Scientist: The target is a CdiI immunity protein domain-containing protein from Micromonosporaceae: MRDTGRWRDCEPDALLARWSGFVESCIRGYKGDAEDYFNDLTARDGLERAMRESALAHFPELDDLRRAVLEIDEEFRRILRTDAFPRAPMDEWWNRGIVSYAGARLVEELSQTYGINIDLV

The starting nanobody is: QVQLQESGGGLVQPGGSLRLSCAASGFTISDYSMSWVRQAPGEGREWVSSIYRLAGIMYYADSVKGRFTIARDNVKNTLYLLMDSLKSDDTAVYYCARYNDKFERDSWGQGTQVTVSS

Modelled complex:
């Protein structure tokens, strides 16, 4: 954990860049494997933590971070198949779903390891 | 070849305004997330603002919210930072940067000096 006052501003930007980039990659057809995919999802977990910290410090309706995250979330929701992981009812919505299409590596591994079939693009 | 060139810096009094420009060549700015980063003398680099590729979403450091505006002009392939209500703490070299495919800032300009002094 950095001791400078600047890590907080830098961390939300870095997480937004990762989340935005991941969602864009998914829109184009995610090229990584399942391990890459689930690792990339952790950016959204980090943003959730950051939003909770911001809400404690400020009234939440004016939080620019929350607005930015919700805009990216809306793009991801459009390509997300819900109900992919029904055994995780207490997980957040982005962890319970799976993209409805992807590149060959993710498609093959989802089929072989998880029994989940999505479109190849 | 990817190049970024900042301009528009200068000496300004507290409360003043400046518009920084970052001319990009070798890539289309709307295809990448972009940011402004600044470095004051003797300090590390401080993130100022980003505009993300997805939907042109914008985000600002708390220290500049309400005073600075990031914008881009896709026709001119140029990123801007509109700075209002400048304070002495804003004195720094300002760099624009592009995020790469790993979402790291790895392409930078030469910087433009902003000095806020009475």
């Amino acid at each position: 954990m950095r001791d400078t006052g600047r890590w907080r501003d830098c961390e939300p930007d870095a997480l937004l860049a990762r989340w935005s980039g991941f969602v864009e990659s998914c829109i184009r057809g995610y090229k990584g494997d399942a391990e890459d995919y689930f690792n990339d999802l952790t950016a959204r977990d980090g943003l959730e933590r950051a939003m909770r910290e911001s809400a404690l410090a400020h009234f939440p309706e004016l939080d620019d971070l929350r607005r930015a995250v919700l805009e990216i979330d809306e793009e991801f929701r459009r390509i997300l198949r819900t109900d992919a992981f029904p055994r995780a009812p207490m997980d957040e919505w982005w962890n319970r779903g799976i993209v409805s299409y992807a590149g060959a590596r993710l498609v093959e591994e989802l089929s072989q390891t998880y029994g989940i079939n999505i479109d190849l693009v | 070849q990817v190049q970024l060139q900042e301009s528009g810096g200068g000496l300004v009094q507290p409360g003043g305004s400046l518009r920084l420009s970052c001319a990009a060549s070798g890539f289309t700015i709307s295809d990448y997330s972009m940011s402004w980063v600044r470095q004051a003398p003797g300090e590390g680099r401080e993130w100022v603002s980003s505009i993300y590729r997805l939907a042109g979403i914008m985000y600002y450091a708390d220290s500049v919210k309400g005073r600075f505006t990031i914008a881009r002009d896709n026709v001119k392939n140029t990123l801007y930072l509109l700075m209002d209500s400048l304070k002495s703490d804003d004195t720094a070299v300002y760099y624009c940067a592009r995020y790469n495919d790993k979402f790291e800032r790895d392409s930078w300009g030469q910087g433009t000096q902003v000095t806020v002094s009475s």

Where do they meet?

Colleague: On a mostly helical target surface, where acidic Asp13, Glu24, Asp64 and Glu75 accompany nonpolar Leu16, Val23 and Ile72. Numbering is sequential along each chain, with no antibody scheme. All structures and changes in binding here are predictions, not measurements.

Scientist: The first candidate combines Leu54Arg and Tyr99Val. In CDR2, Leu54 rests against target Ser20, Val23, Ile72 and Glu75; in CDR3, Tyr99 hydrogen-bonds to target Asp13 and touches Ala17. Does the pair compromise recognition?

Colleague: Yes, predicted recognition suffers severely, and no reliable binding arrangement emerges. Putting charge on a nonpolar patch or removing the hydrogen bond could each be responsible. The start remains our template, the best design so far.

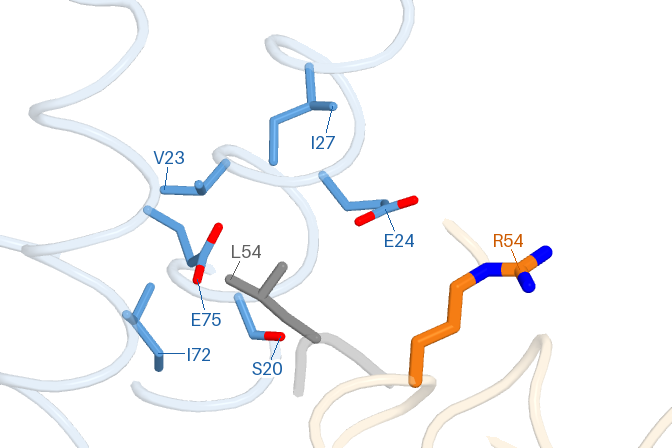
Leu54Arg overlaid on the template's pose near target Val23 and Ile72, with the old side chain gray, the new orange and target residues blue. Throughout, dashed lines are the polar contacts of just the one model drawn; the discussion ignores those that don't recur across predictions.

Scientist: Phe103 in CDR3 contacts target Ala17, Arg18 and Gly21. How does Phe103Gly rank against the template?

Colleague: The candidate is predicted to bind more strongly and becomes the template. Gly103 only grazes target Ala14 and Arg18. Binder Tyr52 gains contact with target Ser20, while binder Trp47 loses its hydrogen bond to target Asp13. Removing the ring may let the nanobody settle better.

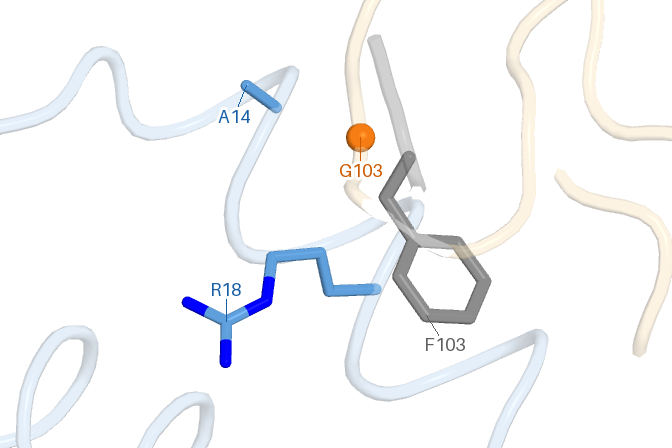
Phe103Gly near target Ala14 and Arg18, with the old binder overlaid on the new pose.

Scientist: Is Gly103Arg, replacing that light touch on target Ala14 and Arg18, likely to be harmful?

Colleague: Yes, it is predicted to be very harmful. Arg103 presses against target Arg18, probably adding charge repulsion to unwelcome bulk. Glycine stays.

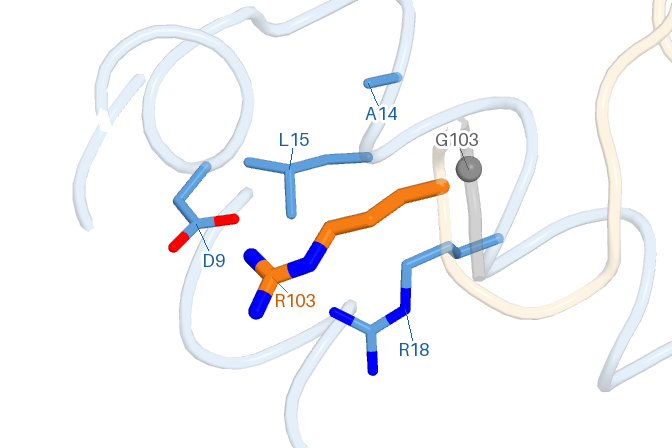
Gly103Arg beside target Ala14 and Arg18.

Scientist: Tyr59 in CDR2 lies against target Pro12, Asp13, Leu16, Asp64 and Leu65. Does Tyr59Phe compromise recognition?

Colleague: Yes, modelled recognition falls sharply. The nanobody shifts, and the ring loses target Pro12 and Asp13. The hydroxyl seems to help position it, although no hydrogen bond is evident.

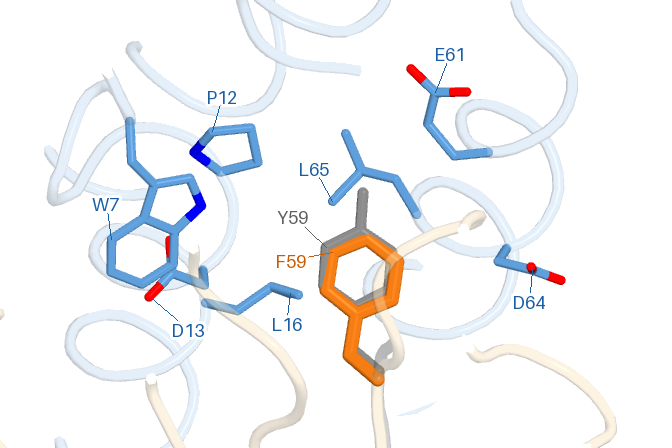
Tyr59Phe among target Pro12, Asp13, Leu16 and Asp64.

Scientist: Arg53 in CDR2 touches target Glu24 near positively charged Arg28, and binder Tyr59 retains those contacts. Which binds more strongly, Arg53Tyr with Tyr59Ser or the template?

Colleague: The template, by a wide predicted margin. The candidate has no dependable placement. Losing the ring at 59 is a plausible cause, but the two effects cannot be separated.

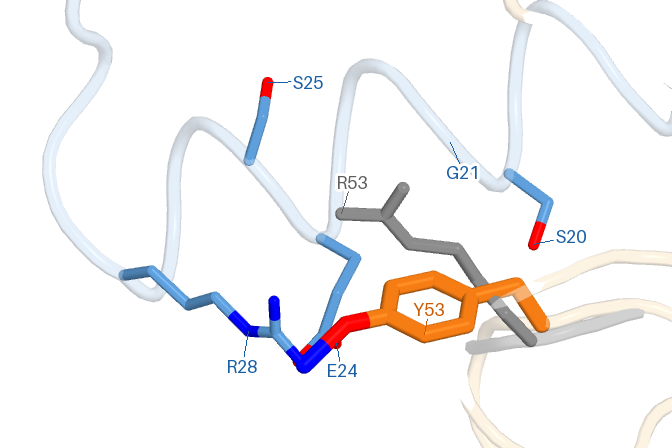
Arg53Tyr near target Glu24 and Arg28.

Scientist: Binder Leu54 now touches target Ser20, Val23, Glu24, Ile72 and Glu75, with a backbone hydrogen bond to Ser20. Is Leu54Asn likely to hurt?

Colleague: Yes, weaker binding is expected. Asn54 hydrogen-bonds to target Ser20 and Glu75 but loses Val23 and Glu24. The polar bonds apparently cannot replace leucine's nonpolar fit.

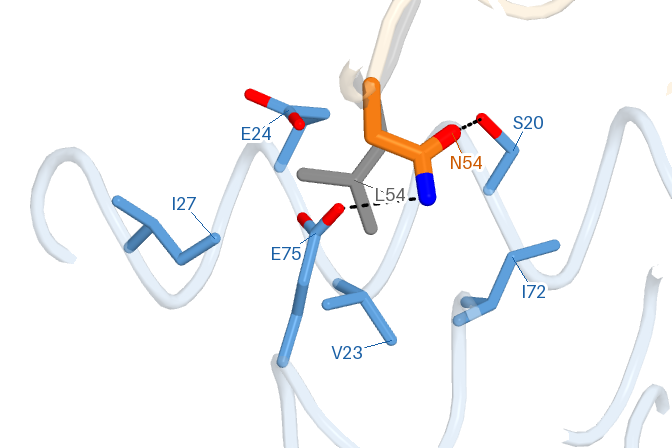
Leu54Asn among target Ser20, Val23, Ile72 and Glu75.

Scientist: Ile57 in CDR2 nestles against target Ala68, Glu71 and Ile72. Does Ile57Tyr compromise recognition?

Colleague: Yes, the computed loss is large. Tyr57 keeps target Glu71 and Ile72 but loses Ala68, and binder Lys65 leaves target Asp64. Despite new contacts elsewhere, the ring is probably too bulky here.

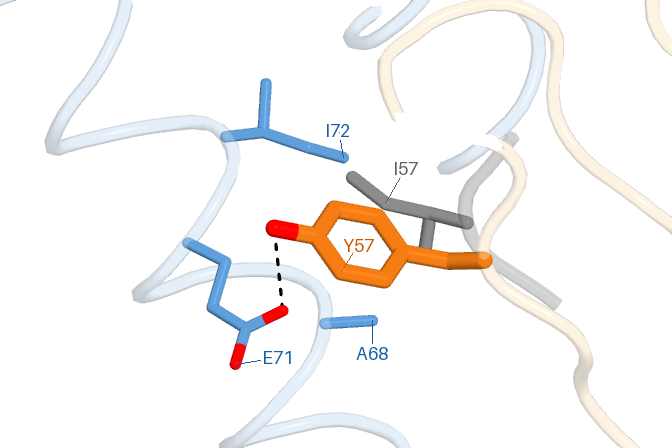
Ile57Tyr beside target Ala68, Glu71 and Ile72.

Scientist: Binder Arg53 still sits by target Glu24 and Arg28, while Met58 in CDR2 has no consistent partner. Rank Arg53Asn with Met58Thr against the template.

Colleague: The candidate appears stronger in the prediction, so both mutations enter the template. Asn53 hydrogen-bonds to target Ser20, and Thr58 brushes target Ala68. The new bond and relief of repulsion from Arg28 may help, but neither mutation can take sole credit.

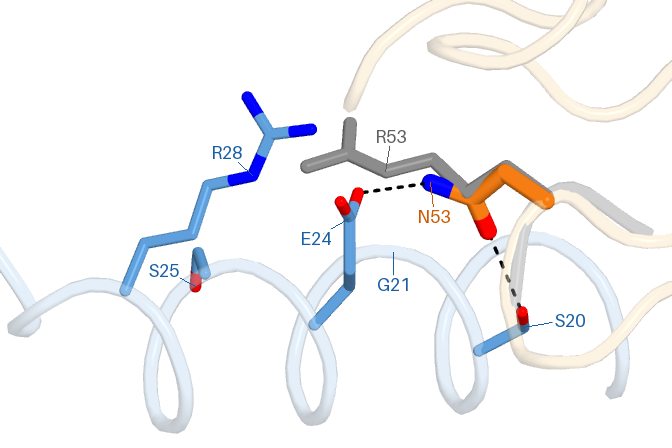
Arg53Asn near target Ser20, Glu24 and Arg28.

Scientist: With binder Asn53 bonded to target Ser20, and binder Ile57 against target Ala68, Glu71 and Ile72, is Asn53Tyr plus Ile57Val likely to be harmful?

Colleague: Yes, predicted binding weakens. Tyr53 touches target Glu24 but lacks the Ser20 bond, while Val57 keeps the same partners. The lost bond or valine's smaller surface could account for it.

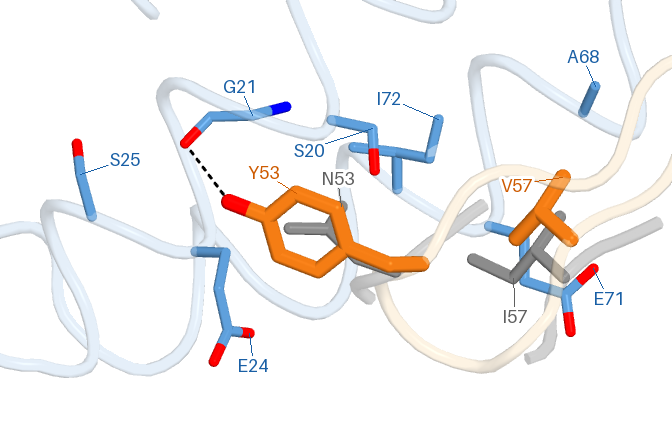
Asn53Tyr and Ile57Val with target Ser20, Glu24, Ala68 and Ile72.

Scientist: Starting from those same contacts, does Asn53Arg with Ile57Leu compromise recognition?

Colleague: Yes, modelled recognition declines. Arg53 makes a backbone hydrogen bond with target Ser20 and touches Glu24, but again approaches Arg28. Leu57 loses target Ala68. Repulsion and altered branching are both plausible costs.

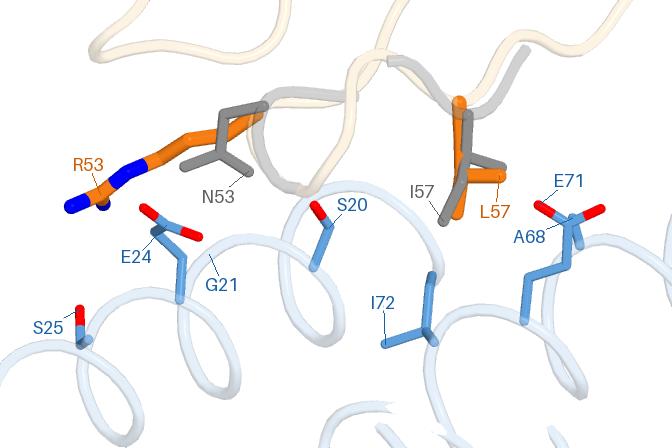
Asn53Arg and Ile57Leu with target Ser20, Glu24, Ala68 and Ile72.

Scientist: Ala55 in CDR2 makes no lasting target contact. Which binds more strongly, Ala55Lys or the template?

Colleague: The candidate is predicted to, and it becomes the template. Lys55 reaches target Glu75, probably extending the interface, though no salt bridge appears.

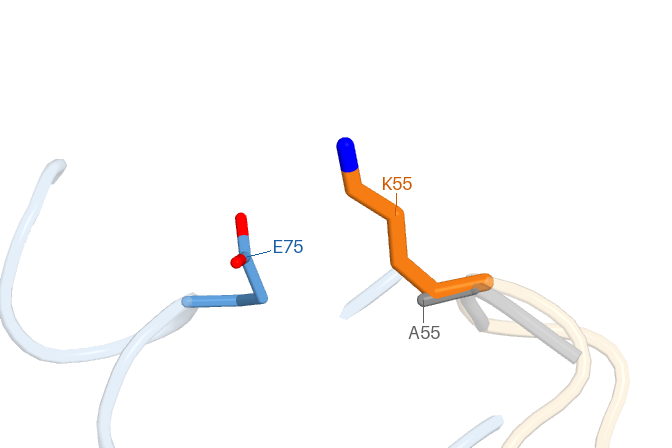
Ala55Lys beside target Glu75.

Scientist: Tyr52 in CDR2 hydrogen-bonds to the backbone of target Asp13 and also covers Leu16, Ala17 and Ser20. Is Tyr52Asp likely to harm binding?

Colleague: Yes, severe harm is expected, with no trustworthy arrangement of the complex. Aspartate removes a broad ring and would presumably bring negative charge near target Asp13.

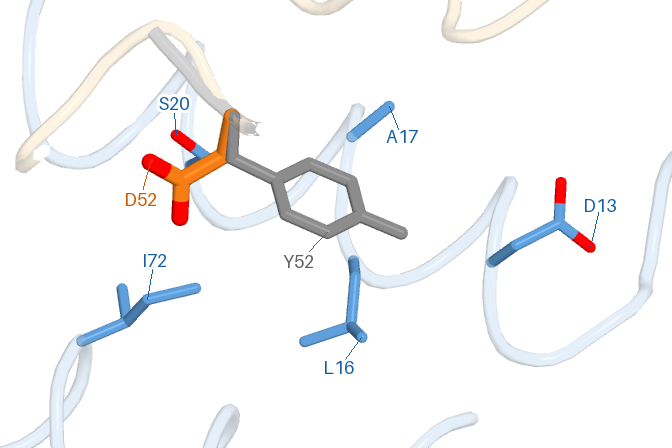
Tyr52Asp overlaid on the template's pose near target Asp13, Leu16, Ala17 and Ser20.

Scientist: Binder Tyr59 still spans target Pro12, Asp13, Leu16, Asp64 and Leu65. Does Tyr59Lys compromise recognition?

Colleague: Yes, predicted recognition is far poorer. The nanobody shifts, and Lys59 retains only target Leu16. Even with acidic neighbours, a flexible positive chain seems a poor substitute for tyrosine's shape.

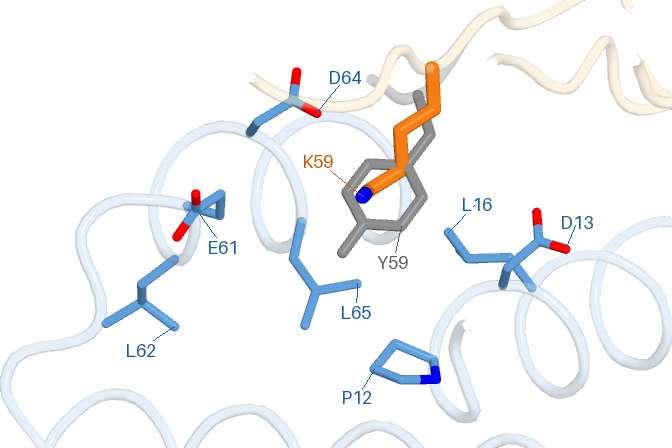
Tyr59Lys among target Asp13, Leu16, Asp64 and Leu65.

Scientist: Asp101 in CDR3 just skims target Arg18. How does Asp101Trp rank against the template?

Colleague: They look equivalent in predicted binding, so the template stands. Trp101 also makes only glancing contact with target Arg18, suggesting that this position contributes little.

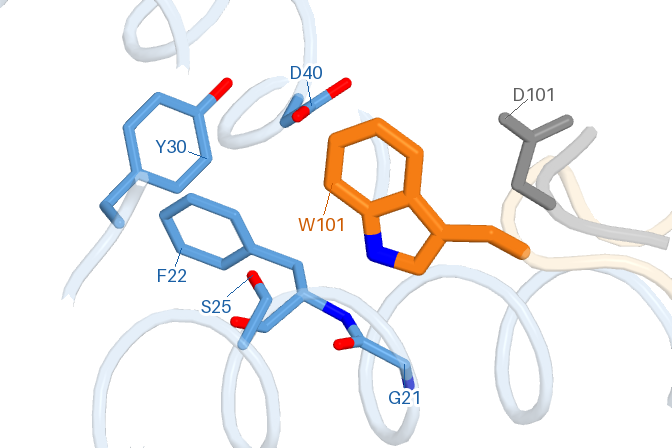
Asp101Trp with target Gly21, Phe22, Ser25 and Tyr30.

Scientist: Binder Lys55 leans on target Glu75. Is Lys55Asn likely to be harmful?

Colleague: No, it is predicted to be neutral, and lysine stays. Asn55 hydrogen-bonds to target Glu75, so reaching that residue may matter more than carrying a positive charge.

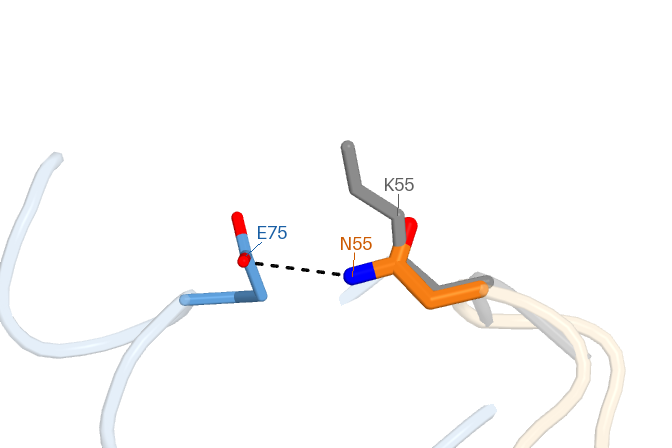
Lys55Asn beside target Glu75.

Scientist: Binder Leu54 still meets target Ser20, Val23, Glu24, Ile72 and Glu75. Does Leu54Phe compromise recognition?

Colleague: Yes, computed binding is weaker. Phe54 keeps those partners and adds target Ile27, but binder Ser33, Thr58 and Lys65 lose their respective interactions with target Ala17, Arg67 and Asp64. The larger ring may unsettle the wider interface.

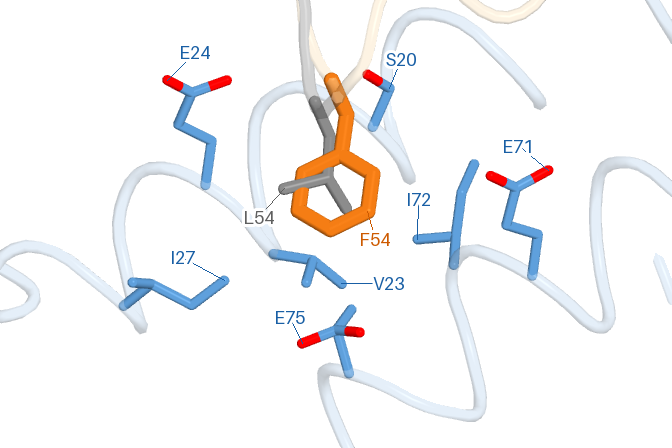
Leu54Phe among target Val23, Ile27, Ile72 and Glu75.

Scientist: Which design is best overall?

Colleague: The template carrying Arg53Asn, Ala55Lys, Met58Thr and Phe103Gly. It has a confidently modelled interface and is predicted to bind far better than the start: QVQLQESGGGLVQPGGSLRLSCAASGFTISDYSMSWVRQAPGEGREWVSSIYNLKGITYYADSVKGRFTIARDNVKNTLYLLMDSLKSDDTAVYYCARYNDKGERDSWGQGTQVTVSS

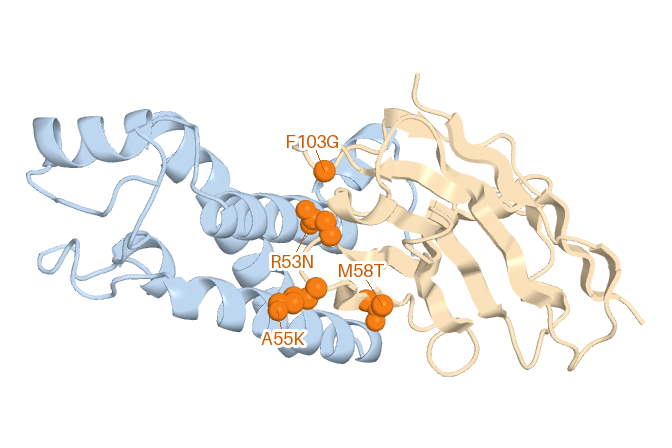
The final complex, with the target pale blue, the binder pale orange and side chains that differ from the start as orange spheres.

Scientist: What does this target want from a binder?

Colleague: The predictions favor a closely fitted CDR2: tyrosines at 52 and 59 over target Asp13 and Leu16, leucine at 54 against target Val23 and Ile72, and isoleucine at 57 against target Ala68. Binder Tyr99 and Arg105 add a hydrogen bond and a salt bridge to target Asp13, though neither is varied alone.

Around that core, they favor binder Asn53 and Thr58 as a pair, lysine or asparagine at 55 to reach target Glu75, and glycine at 103. They argue against replacing either CDR2 core tyrosine, even with phenylalanine at 59, and against polar residues at 54, aromatic rings at 54 or 57, and bulk or positive charge at 103 beside target Arg18.